Reading the interface of a minibinder for S-adenosylmethionine decarboxylase

The starting design is a 77-residue minibinder that lays its third strand alongside a strand of its target, a bacterial S-adenosylmethionine decarboxylase proenzyme, and rests its third helix nearby. The structures and binding effects described here are model predictions, not experimental results.

Target sequence: MSHNALFRSGKGLGTPGTTREKEKTNAASLEARDDHFVVKNGVRCAGAHLIVDLYQAERLDDIAHIEETLRACVDAAGATLLHIHLHHFEPNGGVSGVAVLAESHISIHSWPEHGYAALDIFMCGDAVPDACVPVLRAAFAPKNIAVSELLRGQGAT

Starting design: QSLDPERYTTKYIKDENGIPLARVILDSKGNVVELTILLSADPENLEPDIESDEEYKKLPKSVREYIRRKMRRFLGL

Folding the sequences together gives this model.
């Protein structure tokens, strides 16, 4: 395998020039194809990354409820769950965990003793991580929520 | 990670009582690259009025629409 293989091998070996030109008919579709990069309000990015802080929240020590909530977040966002793992540090203690998605991830770390949970929700492609926020609000009943959105991967392409 | 203030502009949006509602970071082209929104569980303040804030009014229409859309989506509206 030579280091030049990506330029000389594969399905593109022939010269189907006119056929390849038909494949370039939709610039937005081309930019989002298979790499899940998108354009959000004029910004080409890998996806939206939500940093969510829940304050004065409830049920942050309930590991089964947290799992059900993360699964509901995945469904609401239109994402695909690959694996989920939660760790309960001690009885009635905090939970740390991650849902691994085809679109990236959701993570949580809870401090039941402070009524605080830190989440990050990163989703590429057509998934809508915004839909997770009302799910989290209904599930944990926080008195206040801070949601920060960052567009990730600017300049990577 | 740090945002160079010579290339980015930060705007803070508040309610009529001066309580912070949002922080918006714009790039040099005026695109929103970071947005923070604060939400309350208070039934009387579920959709706070940002339209009266003077910094919000100075924002381009596309940016104001973006912020309103995000607030409504986060509220489930």
């Amino acid at each position: 395998m030579s280091h030049n293989a990506l330029f000389r091998s594969g399905k593109g070996l022939g010269t189907p020039g006119t056929t390849r030109e038909k494949e370039k008919t939709n610039a937005a579709s081309l930019e989002a194809r298979d790499d899940h990069f998108v354009v959000k309000n004029g910004v080409r990015c890998a996806g939206a990354h939500l940093i969510v802080d829940l304050y004065q929240a409830e049920r942050l020590d309930d590991i089964a409820h947290i799992e059900e909530t993360l699964r509901a977040c995945v469904d609401a966002a239109g994402a695909t769950l690959l694996h989920i793992h939660l760790h309960h540090f001690e009885p009635n203690g905090g939970v740390s965990g991650v849902a691994v998605l085809a679109e990236s991830h959701i993570s949580i770390h809870s401090w039941p003793e402070h009524g605080y949970a830190a989440l990050d929700i990163f989703m590429c492609g057509d998934a809508v991580p915004d839909a997770c926020v009302p799910v989290l609000r209904a599930a944990f009943a926080p008195k206040n929520i801070a949601v920060s959105e960052l567009l990730r991967g600017q300049g990577a392409t | 990670q740090s945002l160079d203030p010579e290339r980015y502009t930060t705007k803070y949006i508040k309610d009529e009582n001066g309580i912070p509602l949002a922080r918006v970071i714009l790039d040099s082209k005026g695109n929103v690259v970071e947005l923070t929104i604060l939400l309350s569980a208070d039934p009387e303040n579920l959709e706070p009025d940002i339209e009266s804030d003077e910094e919000y009014k100075k924002l381009p229409k596309s940016v104001r629409e973006y912020i309103r859309r995000k607030m409504r989506r986060f509220l489930g509206l």

Binder residues L35, I37, L39 and A41 form backbone hydrogen bonds with the target's E149, V147, I145 and K143, respectively. From the binder's helix, Y66 hydrogen-bonds to target E149, K70 forms salt bridges with target D130 and E149, and R73 also pairs with D130. Binder F74 lies against the target's D130, V133 and V147.

Each design carries several substitutions in the binder and is compared with the incumbent, the best design so far.

Q: What does V32I/V33L/E34D/T36V do to the starting design?

A: It is predicted to diminish binding. Valine at strand position 36 still touches target S148 but lacks the hydroxyl that hydrogen-bonded to it. Binder L33 and D34 only graze the target's Q154 and L150, where their predecessors sat snugly. The pose shifts, and a new contact from binder I32 to target N41 apparently does not make up for the looser strand.

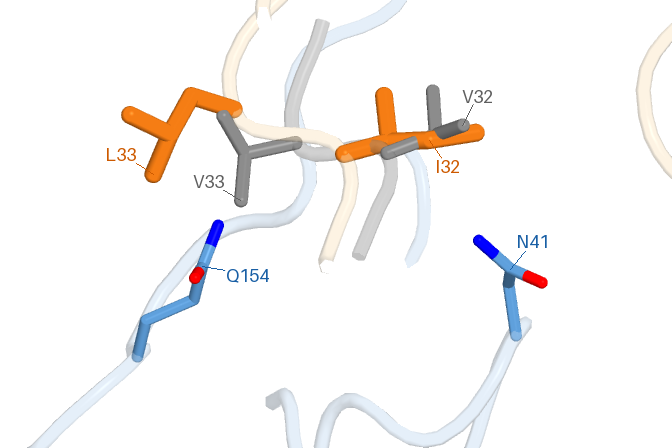
V33L and V32I near target N41 and Q154, with old side chains in gray, new ones in orange and target residues in blue. These views use one predicted model apiece and draw its polar contacts as dashes; a bond that most other predictions lack is treated as absent in the text.

Q: How does I37Y/S40N/R69S fare?

A: It scores far below the incumbent. Binder Y37 keeps the backbone bond to target V147, while loop position 40 and helix position 69 had only faint contacts to lose. The pose moves, perhaps to accommodate the bulky tyrosine, but the contacts do not explain so large a drop.

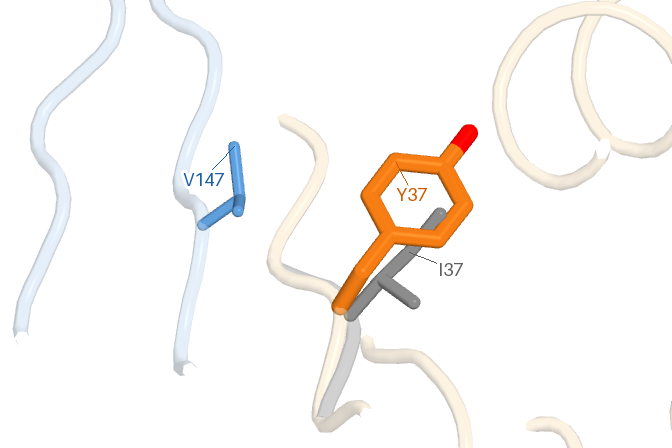
I37Y beside target V147.

Q: And V33A/A41K/F74Y/L75M?

A: Predicted binding is about unchanged, although the pose shifts. Binder A33 gives up the contact with target Q154, K41 retains the backbone bond to target K143, and M75 stays peripheral. Y74 covers the target's D130, V133 and V147 as phenylalanine did. The starting design remains the incumbent.

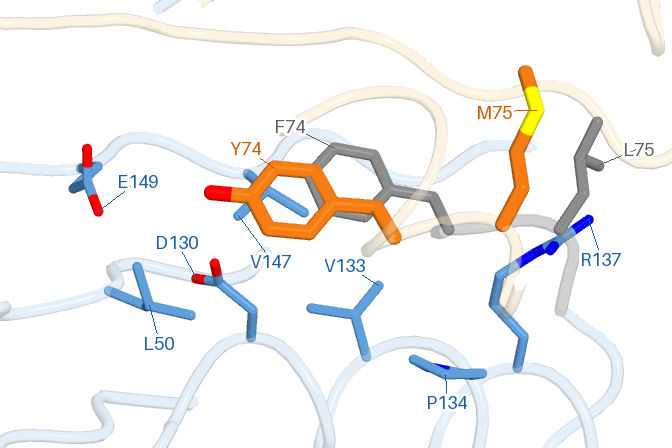
F74Y and L75M with target residues including D130, V133, P134, R137 and V147.

Q: What happens with I37V/L39I/F74Y?

A: This design scores roughly level with the incumbent and is not adopted. Binder V37 and I39 preserve the backbone bonds to target V147 and I145, and Y74 keeps the ring's contacts. Valine and isoleucine both suit strands, which may explain the tolerance.

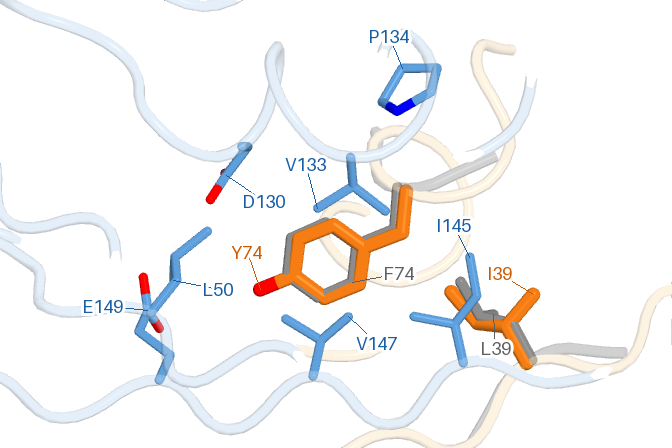
F74Y and L39I near target D130, V133, I145 and V147.

Q: What is the effect of S40T/A41Q/Y66K/L75V?

A: It is expected to hurt binding badly. That is despite new contacts: binder Q41 and V75 reach target R137, and K66 forms a salt bridge with target E149. T40 remains marginal. Losing the ring of binder Y66 or the accompanying change of pose could be responsible, but the contacts leave the cause unclear.

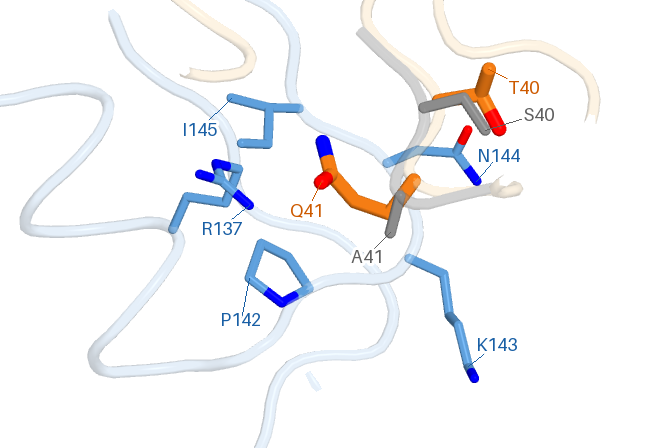
A41Q and S40T beside target R137, K143 and N144.

Q: Where does D27N/L39I/A41E/D53S land?

A: It scores above the starting design and becomes the incumbent, carrying all four substitutions forward. In the loop after the binder's strand, E41 keeps the backbone bond to target K143 and adds a salt bridge with target R137. An acid is a plausible fit between these basic residues, though its contribution is not isolated. Binder I39 bonds as leucine did, N27 brushes target V43, and S53 makes no lasting contact.

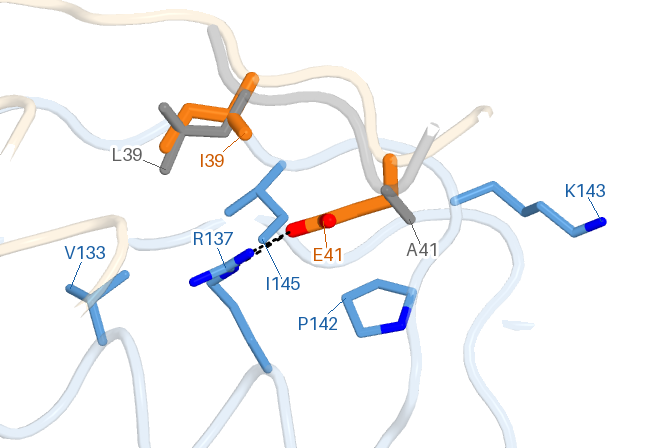
A41E and L39I near target R137, K143 and I145.

Q: How does V32L/E34D/Y66I/F74W compare?

A: The model predicts diminished binding. Binder I66 cannot make the tyrosine's hydrogen bond to target E149. The larger W74 hydrogen-bonds to target D130 and extends to E149, while binder K70 no longer nestles against D130, possibly a sign of crowding. At positions 32 and 34, contacts change little.

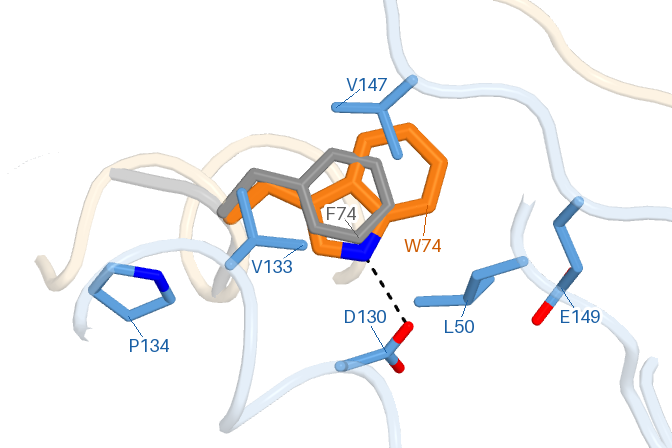
F74W among target D130, V133, V147 and E149.

Q: What follows from L38A/D42T/F74R?

A: A large loss of binding is predicted. Binder A38 is too short to sit firmly against target A146, and T42 drifts from target K143. R74 gains a salt bridge to target D130, but binder R73 loses its own, and binder E41 loses its bridge to target R137. Arginine may be competing with its neighbor while placing a charge against the target's nonpolar V133 and V147.

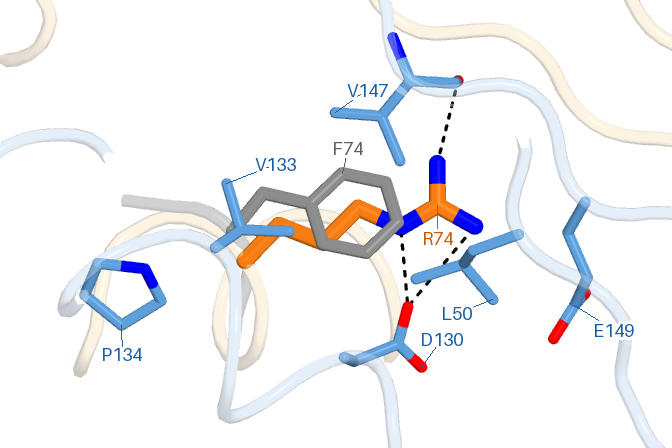
F74R near target D130, V133 and V147.

Q: Does S2I/L3V/F74Y make a difference?

A: Hardly any is predicted, so the incumbent stays. Binder positions 2 and 3 make no steady contact before or after, and Y74 reproduces the contacts of F74. With the other substitutions away from the interface, this is the clearest sign that either ring suits the site.

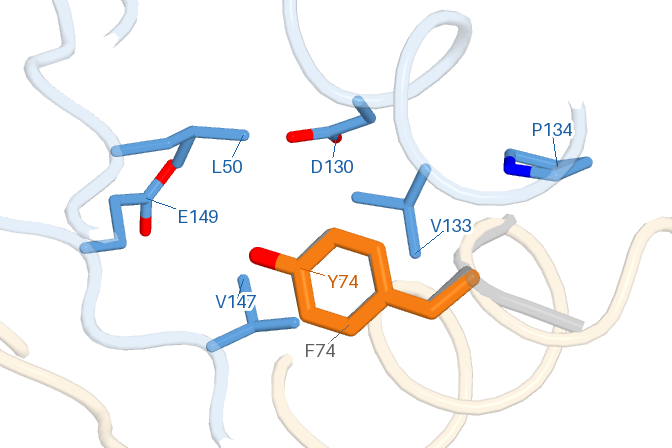
F74Y near target D130, V133 and V147.

Q: What about V33W/E41Y/R73H?

A: This combination is expected to hurt. Binder Y41 lies against target R137 without a salt bridge, and H73 trades the salt bridge to target D130 for a hydrogen bond. W33 loses the contact with target V43 and the backbone bond to target L151, both present in the incumbent. The pose shifts and binder N31 lets go of target G42, so the losses span the interface.

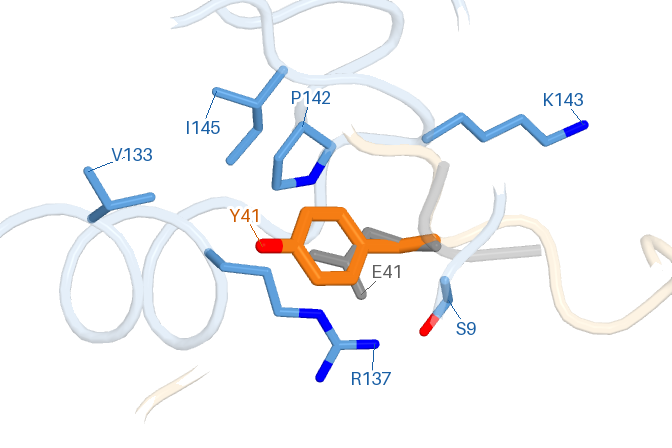
E41Y near target R137, K143 and I145, with the old binder laid onto the new pose.

Q: What comes of R7G/Y8I/S40P?

A: It is predicted to boost binding, and all three substitutions pass into the new incumbent. Binder positions 7 and 8 stay clear of the target, and P40 only skims target K143 and N144, as serine did. The gains are elsewhere: binder P43 settles against target R137, and F74 reaches target L50. Proline may stiffen the loop favorably, though the other substitutions could act through the fold. Binder E41 loses its salt bridge to target R137, so that bridge appears dispensable.

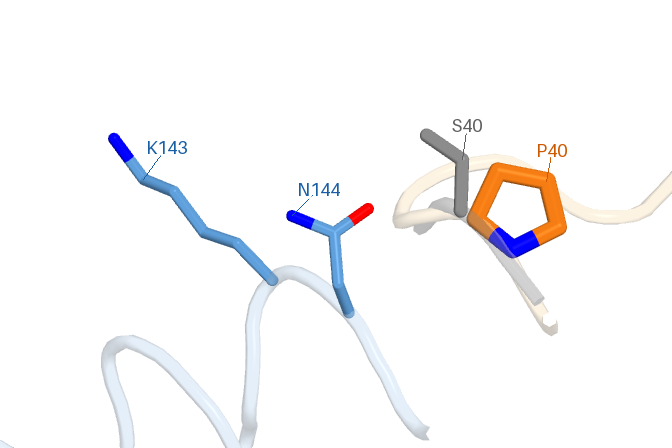
S40P beside target K143 and N144.

Q: How does N31F/P40V/Y66F/G76I perform?

A: It scores well below the incumbent. Binder F31 cannot hydrogen-bond to the backbone of target G42, and F66 lacks the hydroxyl that engaged target E149. V40 and I76 remain peripheral, but the contacts from binder P43 to target R137 and from binder F74 to target L50 disappear. The salt bridge from binder E41 returns without rescuing the design.

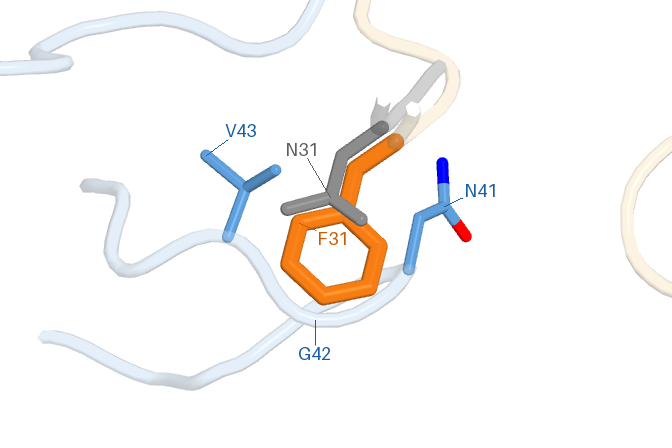
N31F next to target N41, G42 and V43.

Q: What does L38P/E41P/R69E bring?

A: Binding is predicted to diminish. Binder P38 has only a faint hold on target A146, and P41 loses the backbone bonds to target K143 and R137. Proline has no amide hydrogen to donate and fits strands poorly, a likely liability at these positions. Binder position 69 stays out of contact.

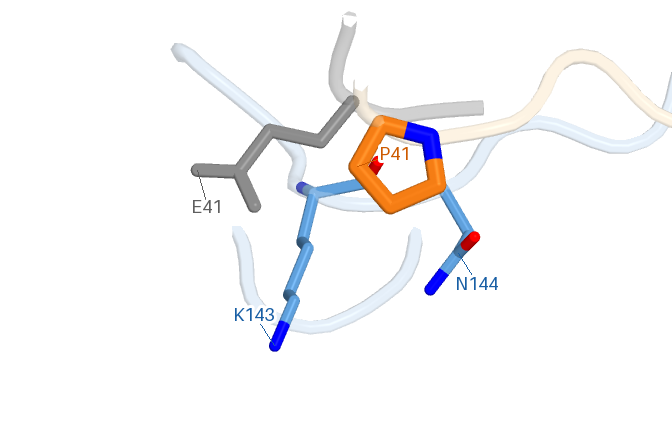
E41P beside target K143 and N144.

Q: How about V33R/T36W/K70E?

A: The design scores below the incumbent. On the helix, E70 replaces salt bridges to target D130 and E149 with a negative charge close to both, which should repel. On the strand, W36 loses the hydrogen bond to target S148, and R33 keeps its backbone bond but leaves target V43 and Q154. Any of these could contribute.

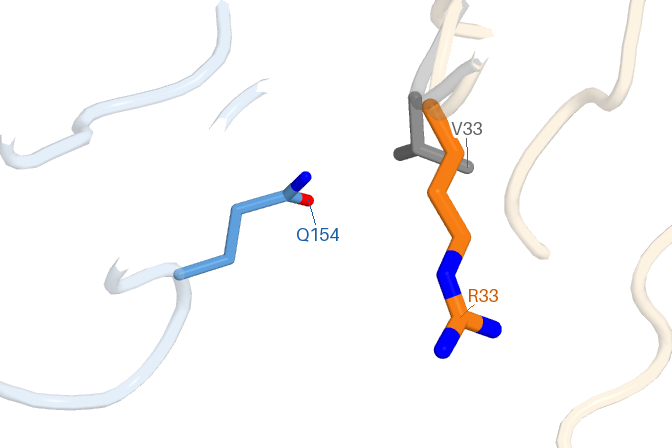
V33R near target Q154, with the old binder laid onto the new pose.

Q: What is the result of N27V/T36L/R73K/F74K?

A: It is expected to hurt severely, and the model cannot place this binder reliably, so its new contacts are unknown. The substitutions remove the hydroxyl that bonded to target S148 and the ring that covered target L50, V133 and V147. Those losses seem likelier causes than the peripheral N27V or the charge-preserving R73K.

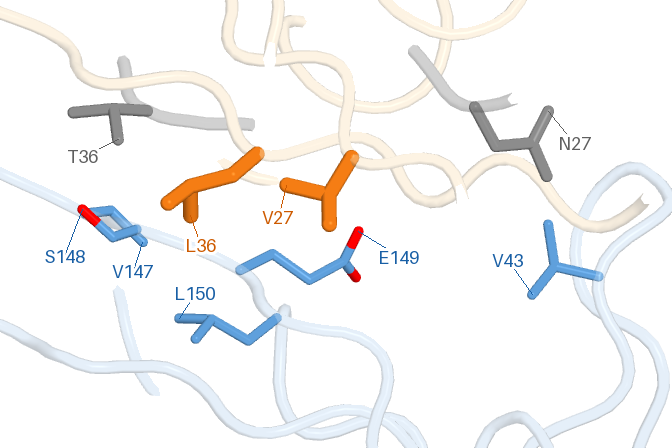
T36L and N27V near target V43 and S148, with the variant laid onto the earlier design's pose.

Q: Where does V32E/T36A/E41Q rank?

A: It scores far below the incumbent. Binder E32 brings a negative charge near target E149, and A36 cannot hydrogen-bond to target S148. Q41 retains the contacts of the glutamate, so the other two substitutions are the more visible suspects.

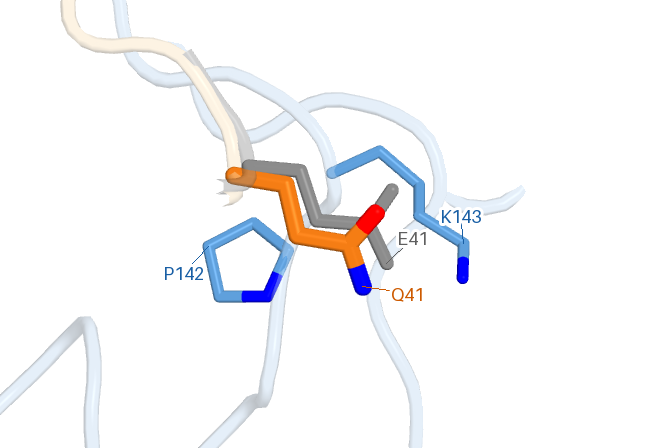
E41Q beside target P142 and K143.

Q: And T36S/E41Y/R73H?

A: Predicted binding diminishes sharply. Binder H73 hydrogen-bonds to target D130 without the salt bridge, while Y41 and P43 both lose their hold on target R137. S36 preserves the hydrogen bond to target S148, so keeping that bond does not by itself protect a design.

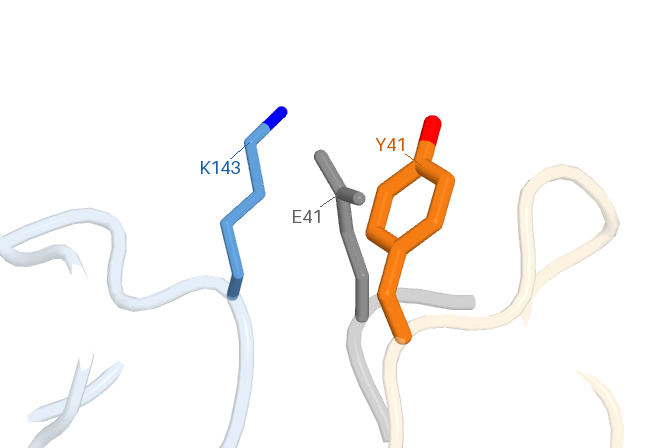
E41Y beside target K143.

Q: What does P43A/Y66K/F74Q/L75M do?

A: It is expected to hurt binding. Binder A43 loosens from target R137, K66 loses the bond to target E149, and M75 stays at the rim. Q74 hydrogen-bonds to target D130 but no longer reaches L50, and binder R73 loses its salt bridge. A polar side chain seems a poor replacement for the ring, though it is not tested alone.

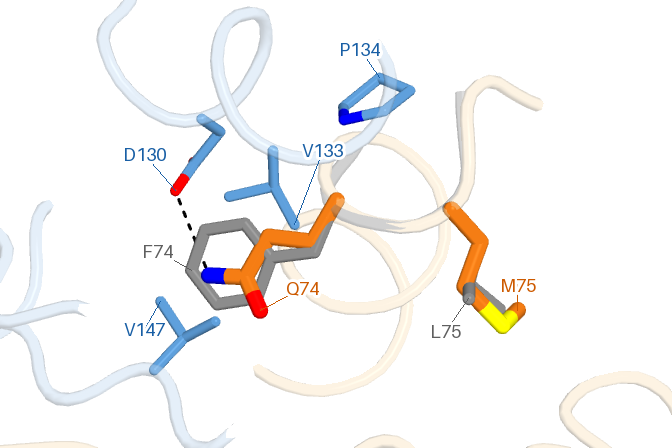
F74Q and L75M near target D130, V133, P134 and V147, with the old binder laid onto the new pose.

The best design overall combines D27N/L39I/A41E/D53S with R7G/Y8I/S40P. It scores above the start, and its interface is predicted with confidence.

Final design: QSLDPEGITTKYIKDENGIPLARVILNSKGNVVELTILIPEDPENLEPDIESSEEYKKLPKSVREYIRRKMRRFLGL

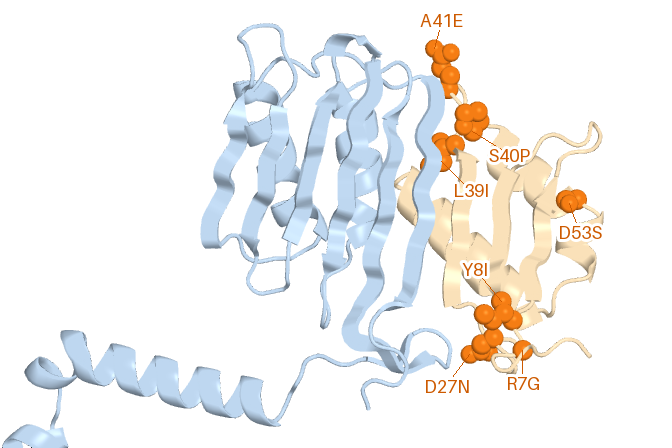
The final complex, with the target in pale blue, the binder in pale orange and side chains that differ from the start as orange spheres.

Because substitutions came in groups, the preferences at individual positions are inferences. Above all, the predictions favor an intact strand pairing, with binder positions 33, 35, 37, 39 and 41 bonding to the target backbone from L151 to K143. Valine or isoleucine suits 37, and leucine or isoleucine suits 39. The favored designs keep asparagine at 31 for target G42, compact valine at 33, threonine at 36 for target S148, and leucine at 38 for target A146. In the following loop, the best combination is P40, E41 and P43, lying by target K143 and R137.

On the binder's helix, the predictions favor phenylalanine or tyrosine at 74 against the target's nonpolar patch around V133 and V147, with Y66, K70 and R73 meeting the acidic pair D130 and E149. They argue against acids at 32 or 70, proline at 38 or 41, histidine at 73, and charged, strongly polar or oversized replacements at 74. An added salt bridge is no assurance of better predicted binding when the surrounding contacts suffer.